The target is a NifB/NifX family molybdenum-iron cluster-binding protein from uncultured Cohaesibacter sp.

Target sequence: MKIAISTTGNDLSAPVEPKFGRTPYFLIFDTETNTFELIENTMREATGGAGIKAAETIVKRKAQCVITGDCGPKALHALKRSGIKILSAKDVLVSEAIDLCHSNALIEL

Starting minibinder: SRRDEKEIALIKFERKLKKAAERGDEEKLLELLFAFLLAFDEDDDDDDDDDEDDEEYFEAALDLFEAFKKALQ

Predicted complex (target, then binder):
């Protein structure tokens, strides 16, 4: 299973970034291999479409789940309609968010 | 008119979705959806007022996508 996590850093020790569309990176964690891919969010500074473009990036990478702090309503709706679960994790590291996700302790947005 | 242009765009989008669904091409349905949504999400920052016309077409596009995705299943 692939989980996309919004983050400010480049590994599992980085904090979860609260803002989905403006996050510097998406970390795509593969729960079957325990490896990850890092994707730079090149549209984070755009004047429009950042959230929708971020959602498209996640869908194209075939993630089934997104972990972020918060998500704008347009991006949230697009992700849900694309069949992707969106979970909220605040004030935690990427590693902690993944553990919370596995124990079903995160709130779905 | 601006409204007529948006309605024409939505009709074209629906036709493209129908063709992709007839081929069973779910990946194309997603590509078409996000291309349409990006075209109408011009000012998605916090200091802009909501445009009621854009919201109407945004929701219509998602409704069409879901309908064709369900028909694919």
């Amino acid at each position: 299973m692939k989980i996309a996590i919004s983050t400010t850093g480049n590994d599992l020790s980085a904090p979860v970034e609260p803002k989905f569309g403006r996050t510097p990176y998406f970390l795509i964690f593969d729960t079957e291999t325990n490896t990850f891919e890092l994707i730079e969010n090149t549209m984070r500074e755009a004047t429009g479409g950042a959230g929708i473009k971020a959602a498209e990036t996640i869908v194209k990478r075939k993630a089934q789940c997104v972990i972020t702090g918060d998500c704008g309503p347009k991006a949230l709706h697009a992700l849900k309609r694309s069949g992707i679960k969106i979970l909220s994790a605040k004030d935690v590291l990427v590693s902690e968010a993944i553990d919370l996700c596995h124990s079903n302790a995160l709130i779905e947005l | 008119s601006r409204r007529d242009e948006k309605e024409i765009a939505l009709i074209k989008f629906e036709r493209k979705l129908k063709k992709a669904a007839e081929r069973g091409d779910e990946e194309k349905l997603l590509e078409l959806l996000f291309a349409f949504l990006l075209a109408f999400d011009e000012d998605d920052d916090d200091d802009d007022d909501d445009d009621e016309d854009d919201e109407e077409y945004f929701e219509a596009a998602l409704d069409l996508f879901e309908a064709f995705k369900k028909a694919l299943q």

All structures and binding effects described here are computed, and however plausible, none has been measured.

The first step is L62F, in the binder's third helix, where Leu62 lies against the target's His77 and Arg81. The design ranks far higher and becomes the baseline. Phe62 meets the target's Ala78 and Arg81, while binder Asp54 gains a salt bridge to target Lys74. The broad ring probably covers the small alanine and the arginine's hydrocarbon stem better than leucine does.

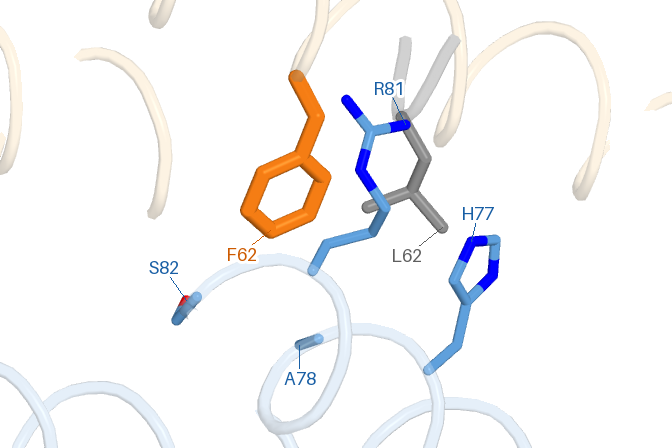
L62F beside target His77, Ala78, Arg81 and Ser82, with the old side chain gray, the new one orange and target residues blue. Dashes in these pictures mark polar contacts in a single prediction; the text goes by what most predictions agree on, which may be fewer bonds.

Next come E59D, E66R, K69M and A71K. Glu59 hydrogen-bonds to the target's His77, Glu59 and Glu66 both pair with its Arg81, and the other two positions make no lasting contact. The ranking is about level, so the baseline stays. Asp59 preserves both polar links. Arg66 brings like charge near Arg81 but hydrogen-bonds to its backbone, which may compensate.

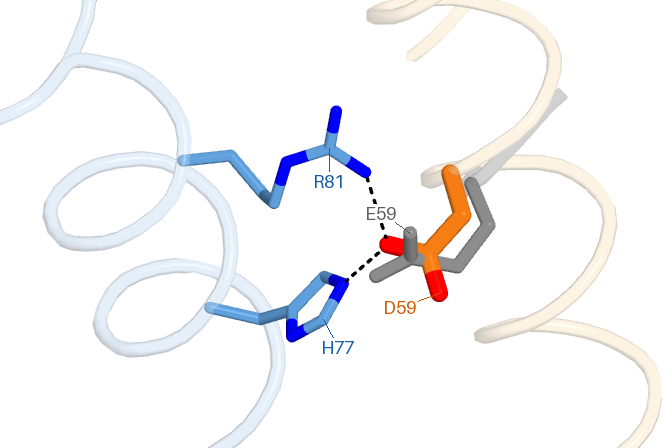
E59D with target His77 and Arg81.

F34V, E42M, D54A and F58M follow. Phe34, in the second helix, covers the target's Ile52, Ala55, Glu56 and Val59. Glu42 grazes target Gly48, Asp54 pairs with Lys74, and Phe58 rests on Ile52 and Lys74. Predicted affinity decreases sharply. The binder shifts, Val34 retains only Glu56, Met58 leaves Ile52, and the salt bridges to Lys74 disappear. Lost aromatic packing and lost charge pairing could both contribute.

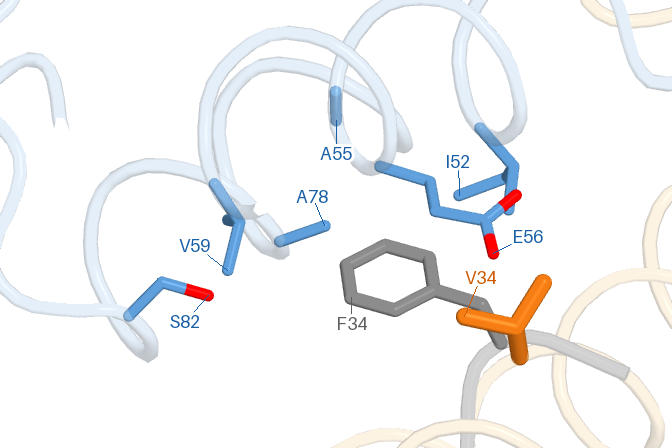
F34V with target Ile52, Ala55, Glu56 and Val59.

The next step combines D41S, D47P and D54E. Asp41 hydrogen-bonds to the target's Gly49 backbone, touches Ile52 and, like Asp54, pairs with Lys74; Asp47 is a loop residue without steady contact. The calculation shows no real preference, and the baseline is kept. Ser41 only skims the target, but Glu54 still pairs with Lys74, perhaps enough to satisfy that charge.

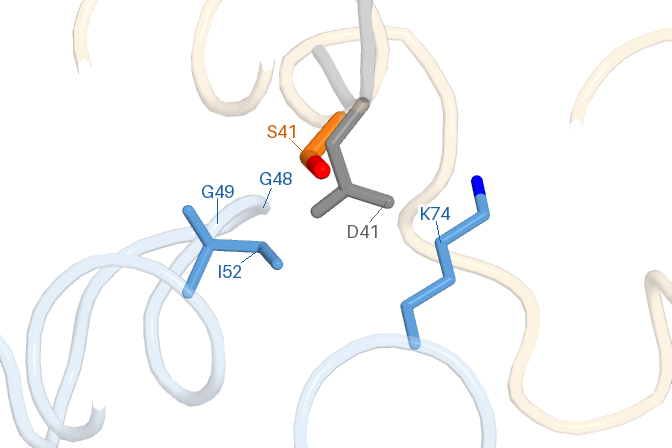
D41S with target Gly49, Ile52 and Lys74.

L37W, L38K, E55Y and E66H are tried together. Leu37 brushes the target's Ile52, Leu38 contacts Gly49, Ile52 and Lys53, Glu55 leans on His77, and Glu66 pairs with Arg81. This set is disfavored. Trp37 reaches Ile52 and Ala78, but binder Phe62 loses Ala78, Lys38 keeps only Ile52, and His66 disengages. The tryptophan may compete with Phe62, and Lys38 may be unwelcome near target Lys53.

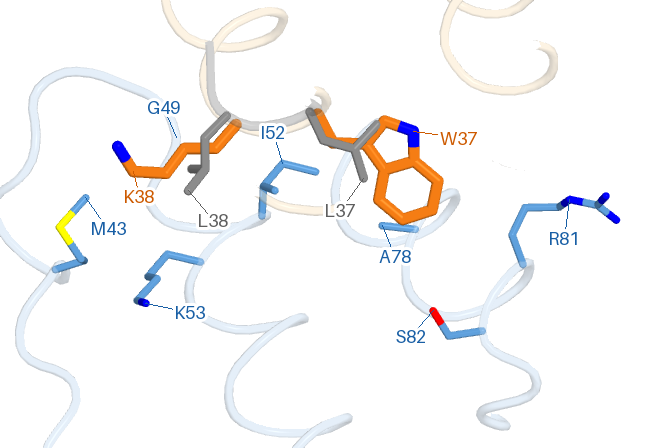
L38K and L37W with target Ile52, Lys53 and Ala78.

L38M, D41R and F58Y alter three residues that all touch the target's Ile52, with Asp41 and Phe58 also meeting Lys74. The result ranks lower. Only Met38 remains on Ile52, and Arg41 puts a positive charge beside Lys74. Since serine was tolerated at 41, repulsion and thinner packing are likelier explanations than the missing acid alone.

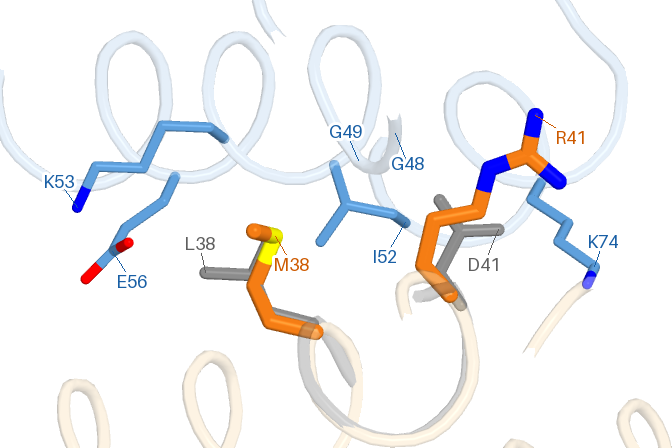
D41R and L38M with target Gly49, Ile52, Lys53 and Lys74.

F34I changes only the ring that spans the target's Ile52, Ala55, Glu56 and Val59. The calculation strongly disfavors it and finds no reliable bound arrangement. Hydrophobicity alone evidently falls short here: a branched side chain probably lacks the reach and flat face of phenylalanine.

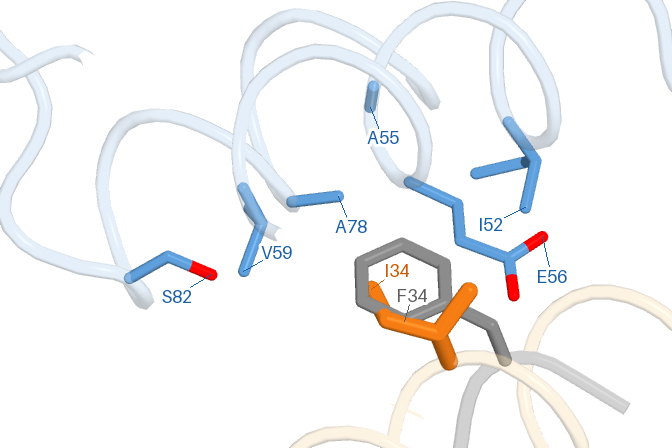
F34I with target Ile52, Ala55, Glu56 and Val59.

D41W, E59W, F62Y and D63Y put aromatics in place of the acids facing the target's Lys74 and Arg81, and add a hydroxyl to the ring on Ala78. The design ranks far lower, with no trustworthy placement on the target. Trading salt bridges for so much bulk is a plausible cause, though no single substitution can be blamed.

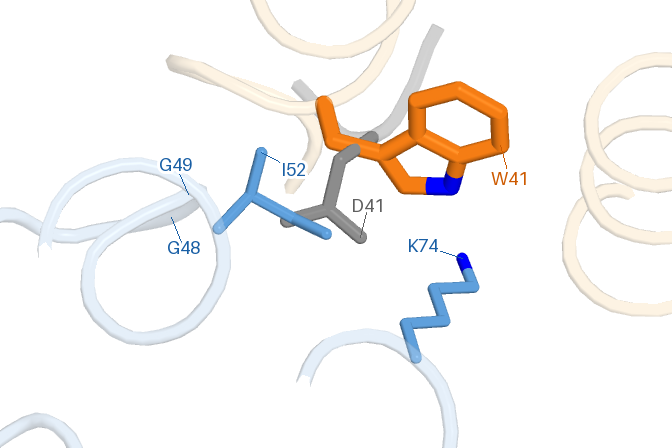
D41W with target Gly49, Ile52 and Lys74.

D54E, on its own, lengthens an acid paired with the target's Lys74. Predicted affinity is essentially unchanged, and the substitution is not retained. Glu54 forms the same salt bridge, presumably because the flexible lysine accommodates either length.

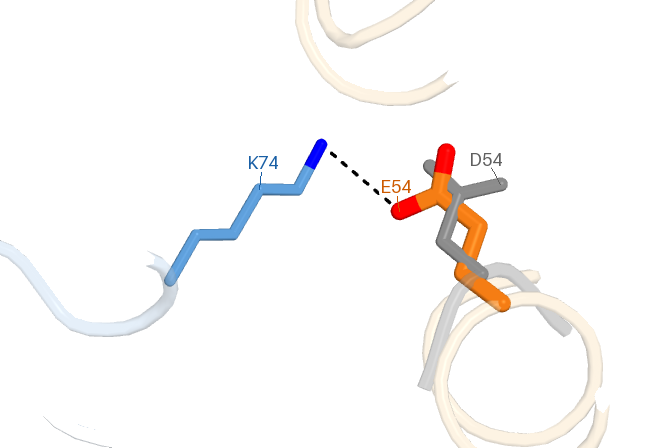
D54E with target Lys74.

L30I, L38V, D47P and D48E come next. Leu30 touches the target's Val59, Leu38 lies over Gly49, Ile52 and Lys53, and both loop aspartates lack stable contacts. Predicted affinity increases, and all four enter the baseline. Ile30 adds contact with target Lys60, Val38 holds Ile52 and Lys53, and binder Glu27 and Glu31 now form salt bridges to Lys60. A subtle reseating of the second helix may explain the gain, though its source is not isolated.

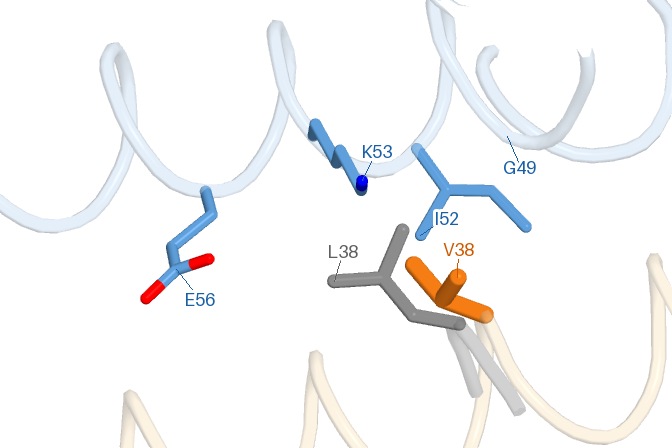
L38V with target Gly49, Ile52 and Lys53.

I30R, E59Q, D63W and E66S replace the isoleucine on the target's Val59 and Lys60, along with the acids around Arg81. This ranks much lower and yields no convincing complex. Arg81 is left without its acidic partners while a positive charge is introduced near Lys60, and either could be costly.

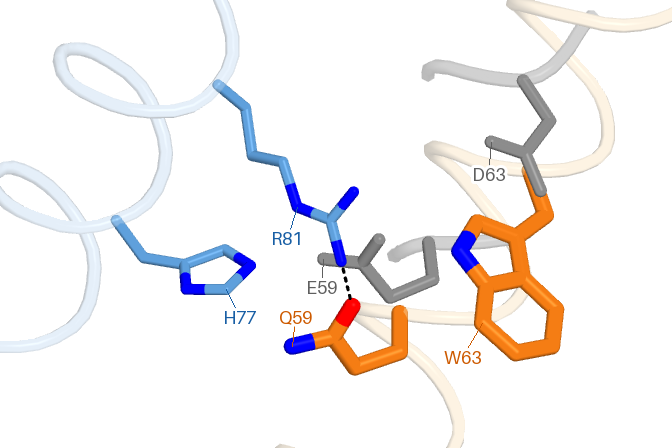
E59Q and D63W with target His77 and Arg81.

The following step makes F40V, E59D and A67K. Phe40 just grazes the target's Lys74, Glu59 engages His77 and Arg81, and Ala67 has no steady partner. The calculation favors the combination, which becomes the baseline. Asp59 keeps the hydrogen bond and salt bridge, while neither Val40 nor Lys67 holds the target. Binder Asp54 and Glu55 settle against Lys74 and His77, respectively. These modest changes do not clearly explain the gain, and E59D appeared earlier in a neutral set.

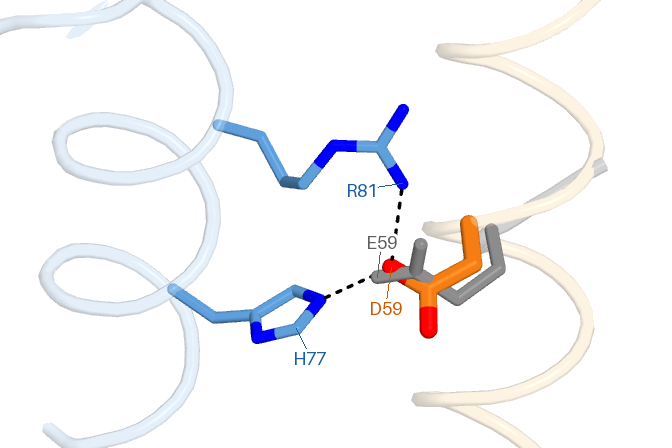
E59D with target His77 and Arg81.

I30R, D54N and F62Y then change residues contacting the target's Val59, Lys74, and Ala78 and Arg81, respectively. A large decrease in predicted affinity results. Tyr62 hydrogen-bonds to Ser82 and the Ala78 backbone, but Asn54 hardly reaches Lys74, and binder Glu27 and Glu31 lose their salt bridges to Lys60, possibly disturbed by Arg30. The new hydrogen bonds apparently cannot offset the losses.

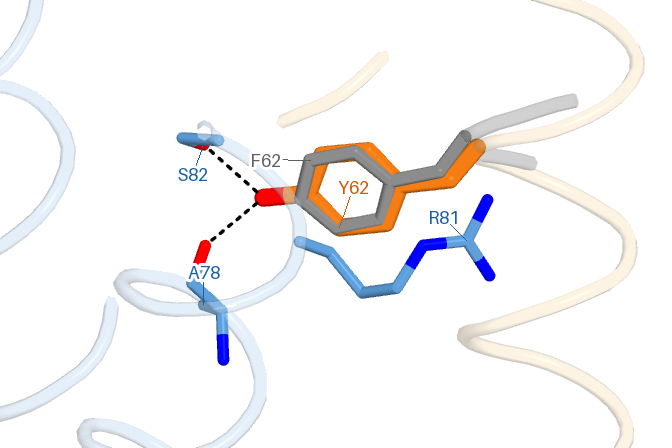
F62Y with target Ala78, Arg81 and Ser82.

F34H, E42A, F58Y and F62E affect Glu42, at the fringe by target Gly48, and the phenylalanines covering the target's Ile52, Ala55, Val59, His77 and Ala78. The design is heavily disfavored, and its position on the target becomes uncertain. Making all these rings more polar likely undermines the interface's hydrophobic center.

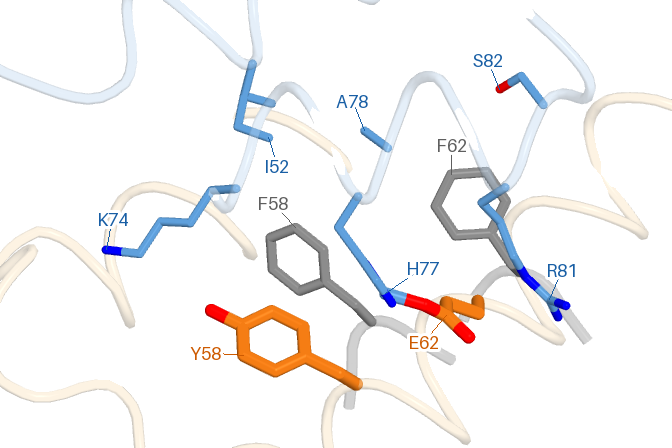
F58Y and F62E with target Ile52, Lys74, His77, Ala78 and Arg81.

D50I replaces a loop aspartate that has no persistent target contact. It ranks lower, even though Ile50 now nestles against the target's Pro73 and Lys74. The contacts do not explain this; the acid may help the loop's conformation or its attraction to a basic surface.

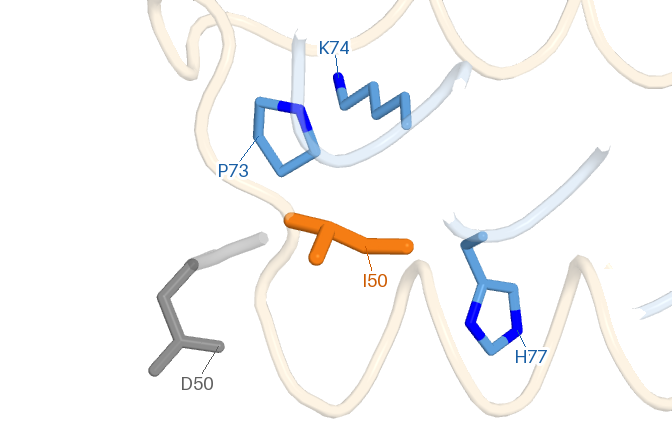
D50I, with the old binder overlaid on the new pose, near target Pro73, Lys74 and His77.

In L37A, E42M, F62Y and D63E, the outgoing Leu37 touches the target's Ile52, Glu42 skirts Gly48, Phe62 covers Ala78 and Arg81, and Asp63 pairs with Arg81. Predicted affinity decreases. Tyr62 leaves Ala78, binder Phe58 moves from Ile52 and Lys74 toward Ala78 and Arg81, and neither Glu63 nor Glu66 bridges to Arg81. The third helix seems to sit less well.

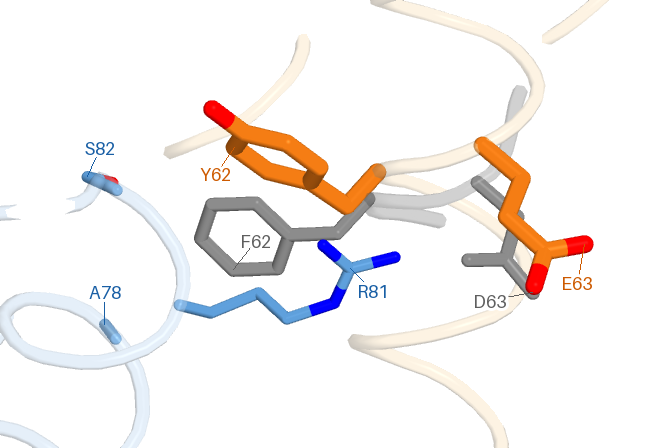
F62Y and D63E with target Ala78, Arg81 and Ser82.

E31M, E55A, D59V and F62E remove an acid paired with the target's Lys60, the acids against His77, and the ring on Ala78 and Arg81. The ranking falls steeply. Met31 touches Val59 and Lys60 but cannot form a salt bridge, Ala55 and Val59 of the binder lose contact, and binder Phe34 slips off Ile52. Glu62 hydrogen-bonds to His77, which probably does little to replace the ring.

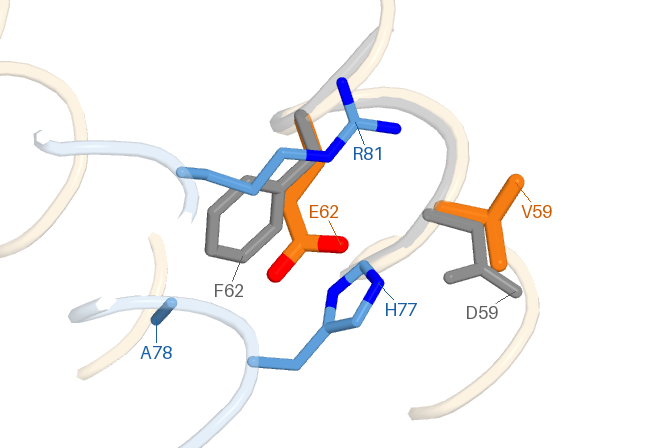
F62E and D59V, with the old binder overlaid on the new pose, near target His77, Ala78 and Arg81.

The best design therefore carries L30I, L38V, F40V, D47P, D48E, E59D, L62F and A67K. It ranks far higher than the start and has a confidently predicted interface.

Final sequence: SRRDEKEIALIKFERKLKKAAERGDEEKLIELLFAFLVAVDEDDDDPEDDDEDDEEYFDAAFDLFEKFKKALQ

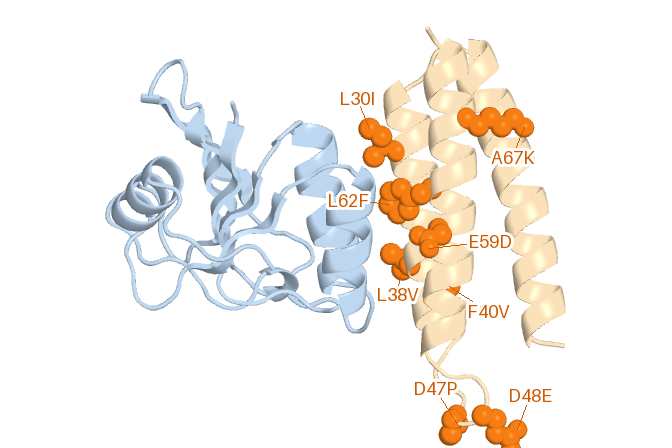
The final complex, with the target pale blue, the binder pale orange and side chains that differ from the start as orange spheres.

Against this target, the predictions favor an aromatic center bordered by acids. The clearest preferences are phenylalanine at binder position 34, over the target's Ile52, Ala55, Glu56 and Val59, and at 62, over Ala78 and Arg81. Phe58 also appears worth keeping, although it was only changed alongside other residues. Aliphatic side chains at 30, 37 and 38 complete the cover of target Val59 and Ile52.

Around that center, the favored design sets Glu27 and Glu31 against the target's Lys60, Asp41 and Asp54 against Lys74, and Asp59, Asp63 and Glu66 against Arg81, with Asp59 also bonding to His77. Either acid serves at 54 or 59, and losing the one at 41 or 66 can be tolerated. The calculations argue against isoleucine at 34 or 50 and, on evidence from combined substitutions, against tyrosine or glutamate at 62, positive charges at 30, 38 or 41, and removing several border acids at once.